Mutating a Nanobody Against a Dictyostelium MATH Domain

The target is the MATH domain of DDB_G0285149, a TNF receptor-associated factor family protein from Dictyostelium discoideum. The site spans several strands and neighbouring loops, mixing aromatic, polar and charged side chains.

Target sequence: KYSNQWVIENWMQKVIDIPNDEVTSTKRVSCPMFYFNSRKYNVSCFPNGFTPANKDYISLYLHLHEASPNINIKFSFEIVNSDPTKSIKKEKNSYFQNDKGIGWEKFAECKTINTLGEGFVVGNKLTIKFEI

The binder is a 123-residue nanobody that starts as: EVKLVESGGGLVQPGGSLRLSCAASGGSYEVLGNGWYRQTPGKQRDLVADITSGGRINYGDSVKGRFTISRDNTKNTVYLQMNSLKPEDTAVYYCARRVLGREDGASWFKTYWGQGTQVTVSS

All structures and binding outcomes here are computed predictions, not measurements. Residues are numbered sequentially along each chain, not by an antibody scheme. Each design is made from and compared with the current lead, initially the starting nanobody.

Q: Would the binder mutations Asp50→Tyr and Phe109→Leu together be a gain or a loss for binding?

A: A predicted loss. In the lead, Asp50 in CDR2 grazes target Thr24, while Phe109 in CDR3 rests against target Phe50, Tyr61 and Gly101 and forms a backbone hydrogen bond with Gly101. The variant cannot be placed reliably on the target. Removing a ring from an aromatic patch may hurt, but either mutation could be responsible.

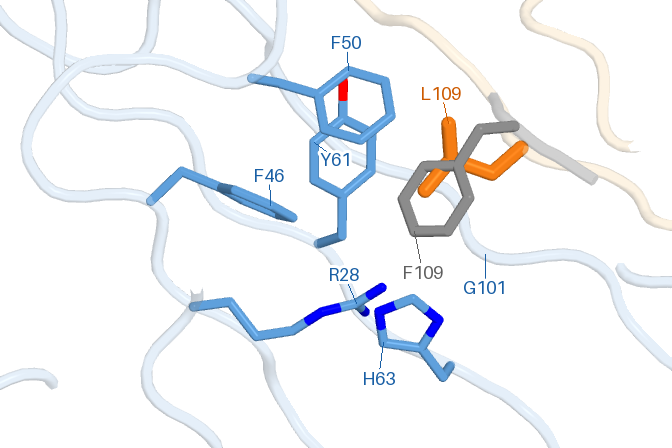
Phe109→Leu, with the old side chain gray, the new one orange, and target residues including Phe50, Tyr61 and Gly101 blue. The close-ups each come from a single predicted structure, whose polar contacts are dashed; the description keeps to bonds found in a majority of the models.

Q: Does the Ser107→His variant outperform the current lead?

A: No, it is predicted to underperform. Ser107 in CDR3 hydrogen-bonds to target Tyr61 and Glu105, and its backbone pairs with that of target Gly103. Histidine yields no trustworthy arrangement of the complex. Its rigid ring may be unable to position a polar group as serine does.

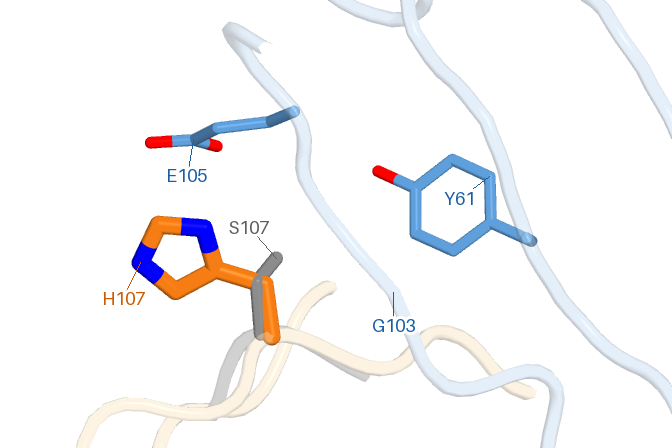
Ser107→His with target Tyr61, Gly103 and Glu105.

Q: Is a design with Arg98→Asn and Leu100→Asp predicted to bind more strongly?

A: No, it appears to bind more weakly. In the lead's CDR3, Arg98 lies against target Thr24 and Leu100 against target Phe50. The new contacts are too uncertain to read. A carboxylate would plausibly suit Phe50 poorly, though this design cannot separate the two mutations.

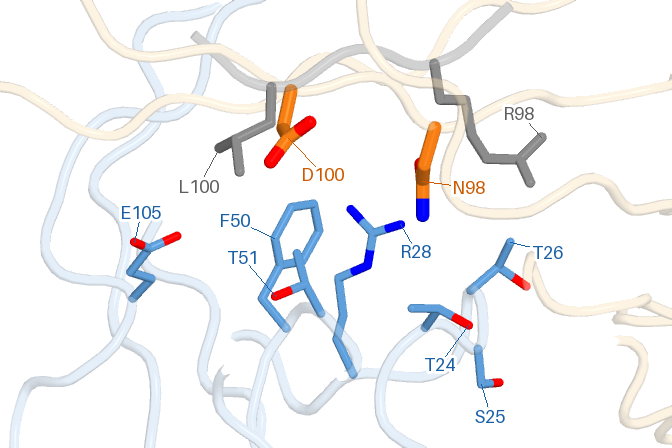
Arg98→Asn and Leu100→Asp with target residues including Thr24, Arg28 and Phe50.

Q: Is the Arg98→Ser version a better binder than the current lead?

A: No, it is modelled as a poorer binder. Serine removes the long side chain that meets target Thr24, but no dependable placement emerges, so the contacts leave the cause open.

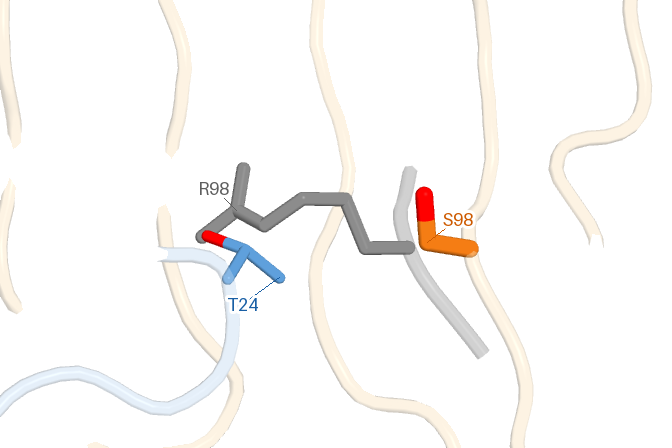
Arg98→Ser with target Thr24.

Q: For binding, is Lys110→His an improvement or a regression?

A: Neither; it is predicted to perform on par. Lys110 in CDR3 only skims target Gln97, Asn98 and Asp99. Histidine settles against target Asp99 and Lys100 and hydrogen-bonds to the Asp99 backbone. Elsewhere, CDR2 gains hydrogen bonds, while binder Leu32 and Leu100 lose their packing against target Val23 and Phe50, respectively. These changes may cancel, and the starting nanobody remains the lead.

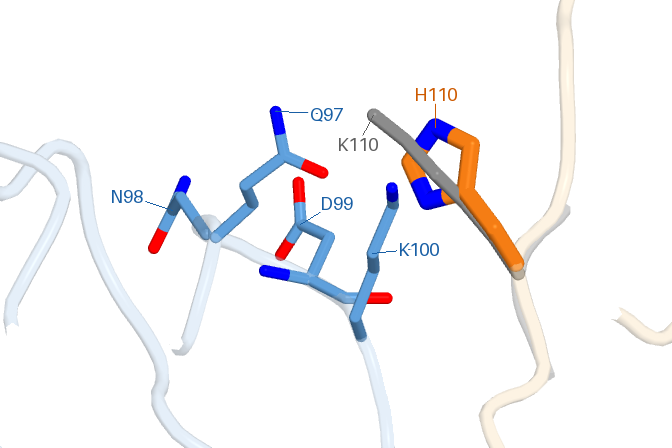
Lys110→His with target Gln97, Asn98, Asp99 and Lys100.

Q: Would Arg98→Thr with Leu100→Gln be a gain or a loss?

A: A slight predicted gain, and both mutations enter the lead. Where arginine leaned on target Thr24, Thr98 just brushes target Val23, and Gln100 takes over leucine's contact with target Phe50. Binder Asp50 gains a hydrogen bond to target Thr24, binder Lys110 meets target Lys100, and binder Thr111 pairs backbones with target Asp99. The benefit may come from this wider resettling, with neither mutation tested alone here.

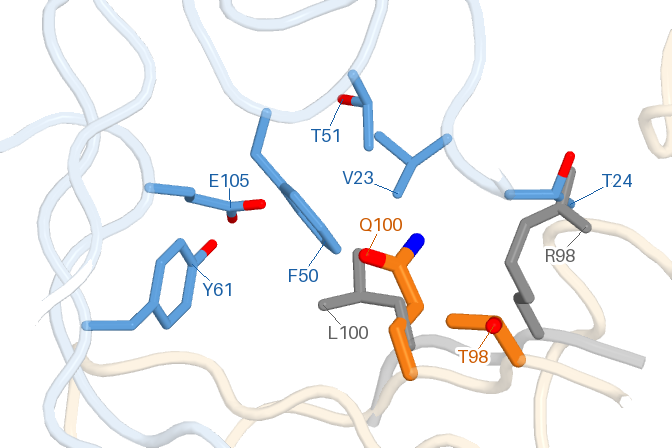
Arg98→Thr and Leu100→Gln with target residues including Val23, Thr24 and Phe50.

Q: Does Ala106→Tyr outperform the current lead?

A: No, they are predicted to perform alike, so alanine stays. Ala106 in CDR3 contacts target Lys92. Tyrosine keeps that contact, spreads over target Ser94, Ile102, Gly103 and Trp104, and hydrogen-bonds to Ser94. The contacts do not explain why this larger footprint brings no benefit.

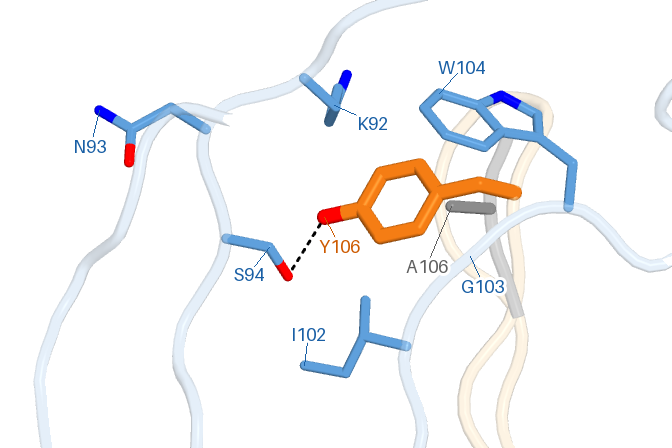
Ala106→Tyr with target residues including Lys92, Ser94, Ile102 and Trp104.

Q: Is the Gly54→Asn variant predicted to bind more strongly?

A: No, it appears comparable and is not kept. Gly54 in CDR2 has no consistent partner, and asparagine scarcely reaches target Pro52. New packing elsewhere comes with lost hydrogen bonds from binder Asp50 and Thr111. The position seems peripheral.

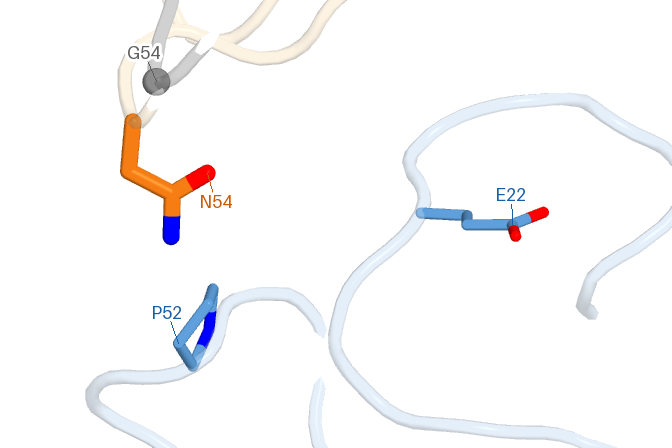
Gly54→Asn with target Glu22 and Pro52.

Q: Does Ser107→Gln make a better binder than the current lead?

A: Yes, slightly better by prediction, and it becomes the lead. Glutamine preserves the hydrogen bond to target Tyr61 and the contact with Glu105, and adds packing against target Phe50 and Tyr61. Backbone hydrogen bonds to target Gly103 and, from binder Thr111, to target Asp99 disappear. A flexible chain with a polar tip may cover the rings while still satisfying the tyrosine hydroxyl.

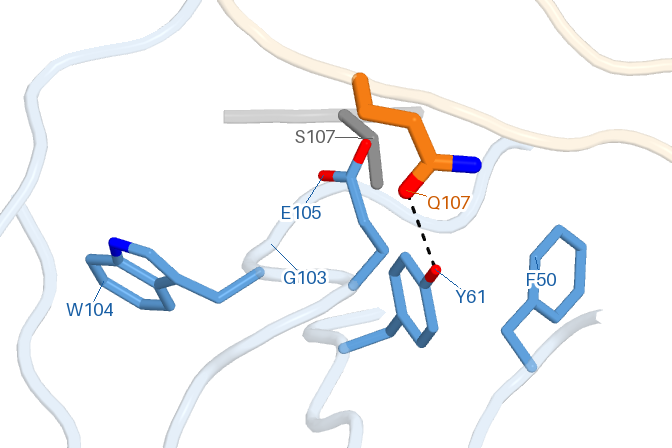
Ser107→Gln with target residues including Phe50, Tyr61 and Glu105.

Q: Are Gln100→Leu and Gln107→Ser together an improvement or a regression?

A: Neither; predicted binding is on par, and both glutamines stay. Leucine sits against target Phe50, which Gln100 only grazes in this lead. Serine gives up Gln107's contact with Phe50, keeps the bond to target Tyr61, and adds hydrogen bonds to target Glu105 and Gly103. This variant differs from the start only by Thr98, which hints that the threonine is useful and the glutamines are not essential.

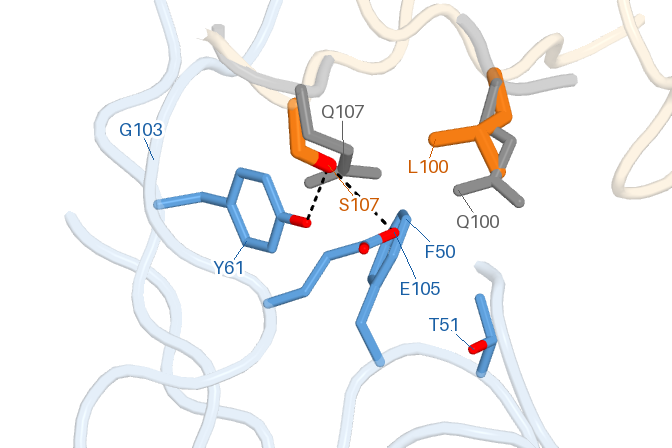
Gln100→Leu and Gln107→Ser with target residues including Phe50, Tyr61, Gly103 and Glu105.

Q: Would Phe109→Tyr be a gain or a loss?

A: Neither one, as modelled, so phenylalanine stays. Phe109 now nestles among target Arg28, Phe46, Phe50, Tyr61, His63 and Gly101. Tyrosine retains most of this packing and the Gly101 backbone bond, and adds hydrogen bonds to Arg28 and His63. Those bonds may only repay the cost of taking its hydroxyl out of water.

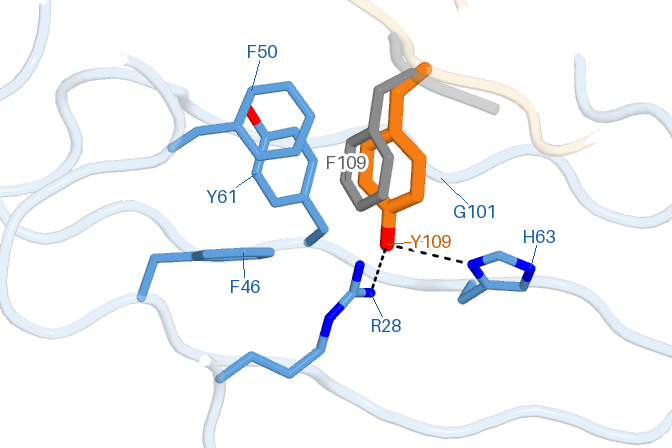
Phe109→Tyr with target residues including Arg28, Phe50, Tyr61 and His63.

Q: Does the Ser53→Asn variant outperform the current lead?

A: No, it is expected to underperform. Ser53 in CDR2 hydrogen-bonds to target Glu22 through both backbone and side chain, whereas asparagine finds no lasting partner. Binder Arg56 also loses its salt bridge to target Asp21, although framework Tyr37 picks up bonds to target Glu22 and Thr24. The larger side chain may shift how the binder sits on this acidic loop.

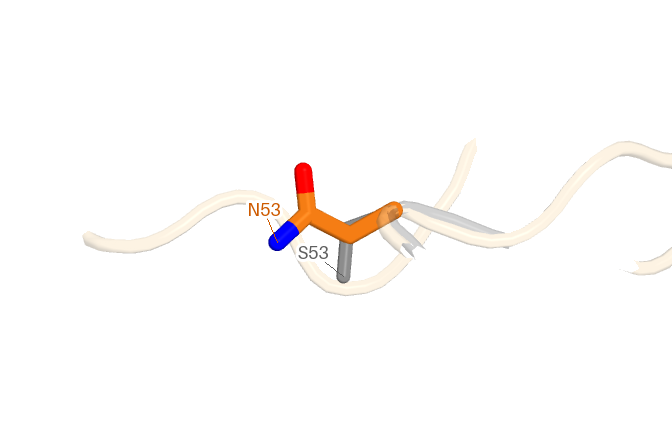
Ser53→Asn, with the old binder laid onto the new pose and no target residue close enough to draw.

Q: Is Ala106→Asp predicted to bind the target more strongly?

A: Yes, it appears to bind more strongly and becomes the lead. Alanine here makes only glancing contact with target Lys92, Ser94 and Ile102. Aspartate forms a salt bridge with Lys92, hydrogen-bonds to Ser94 and rests against Ile102. Tyrosine reached the same residues without benefit in an earlier lead, so charge pairing is the likely difference.

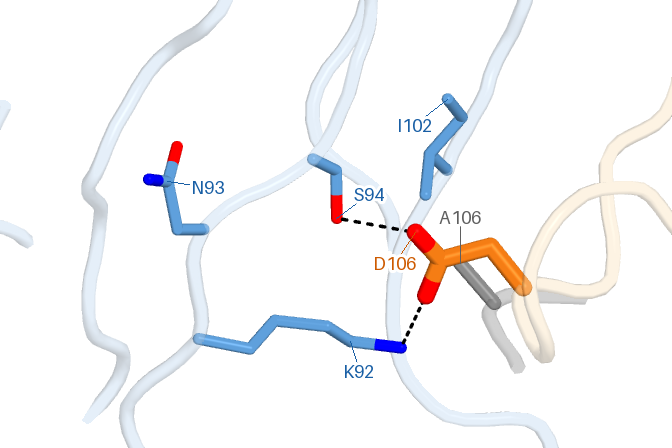
Ala106→Asp with target Lys92, Asn93, Ser94 and Ile102.

Q: Is the Gln107→Leu version a better binder than the current lead?

A: No, it is predicted to be a far poorer one. Leucine lies against target Phe50 and Glu105 but loses glutamine's packing and hydrogen bond with target Tyr61. Binder Phe109 also loses contact with target Phe46. Serine and glutamine both bond to Tyr61, so a nonpolar group beside that hydroxyl and the Glu105 carboxylate is a plausible cause.

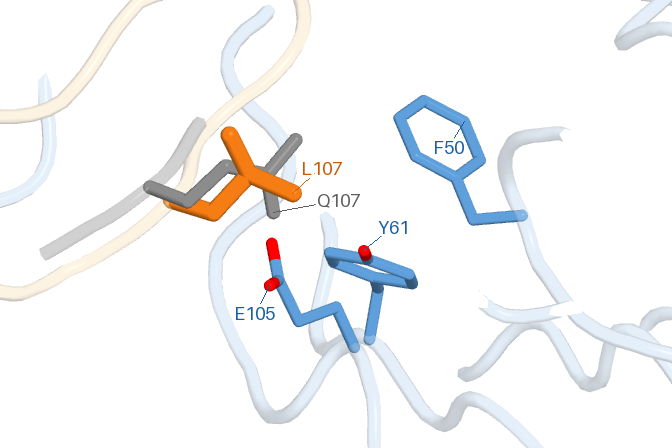
Gln107→Leu with target Phe50, Tyr61 and Glu105.

Q: Is Asn58→Trp with Phe109→Trp an improvement or a regression?

A: Probably a regression in predicted binding, so the lead stands. In CDR2, Trp58 trades asparagine's hydrogen bond to target Glu22 for contact with target Thr26. Trp109 keeps phenylalanine's partners and backbone bond, while binder Glu103 loses its salt bridge to target Lys100. The lost polar contacts may outweigh the added packing, but neither mutation can be blamed alone.

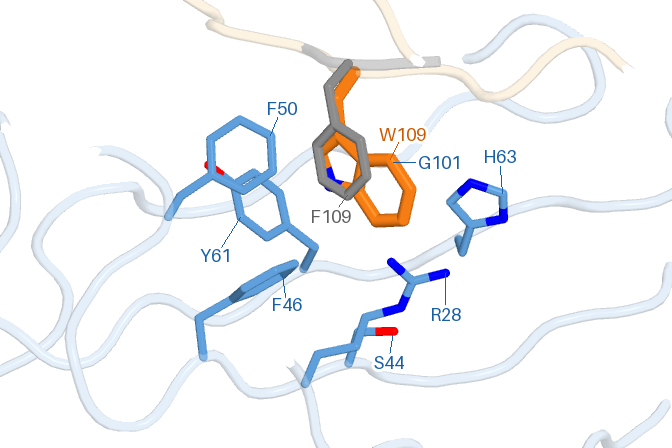
Phe109→Trp with target residues including Arg28, Phe46, Phe50, Tyr61 and His63.

The best design overall carries Arg98→Thr, Leu100→Gln, Ala106→Asp and Ser107→Gln. It is predicted to bind far better than the start, with moderate confidence in its modelled interface.

Final sequence: EVKLVESGGGLVQPGGSLRLSCAASGGSYEVLGNGWYRQTPGKQRDLVADITSGGRINYGDSVKGRFTISRDNTKNTVYLQMNSLKPEDTAVYYCARTVQGREDGDQWFKTYWGQGTQVTVSS

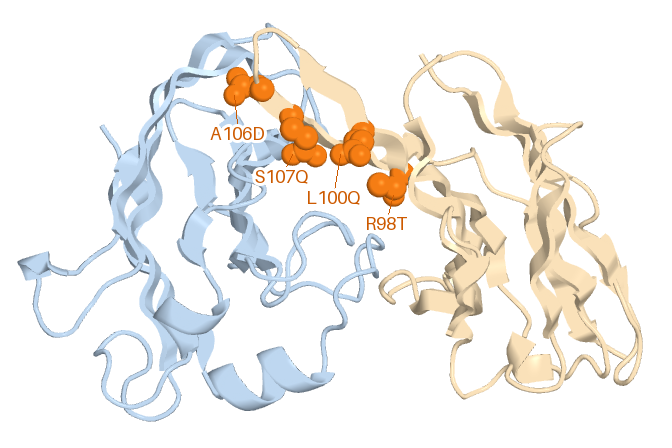
The final complex, with the target pale blue, the binder pale orange, and side chains that differ from the start as orange spheres.

Against this target, the predictions favor an interface carried by binder residues 106 to 109 in CDR3. Position 106 does best with an acidic side chain facing target Lys92. Position 107 suits glutamine or serine, which hydrogen-bond to target Tyr61. Trp108, never varied, covers target Lys100 and Ile102. At 109, phenylalanine or tyrosine fits the patch around target Phe50, Tyr61 and His63 while the backbone pairs with target Gly101.

Around that core, the predictions favor threonine at binder position 98, accept glutamine or leucine at 100, and prefer serine to asparagine at 53. Binder Asp50, Arg56 and Asn58 supply polar partners for the target loop from Asp21 to Thr24, and binder Arg102 and Glu103 pair with target Glu105 and Lys100, respectively.

The predictions argue most strongly against leucine at 107, and also against histidine there and serine at 98. The pairs Tyr50 with Leu109, Asn98 with Asp100, and probably Trp58 with Trp109 are likewise unfavorable in the binder. Extra contact alone often leaves predicted binding unchanged; the clearest gain comes from matching a target charge.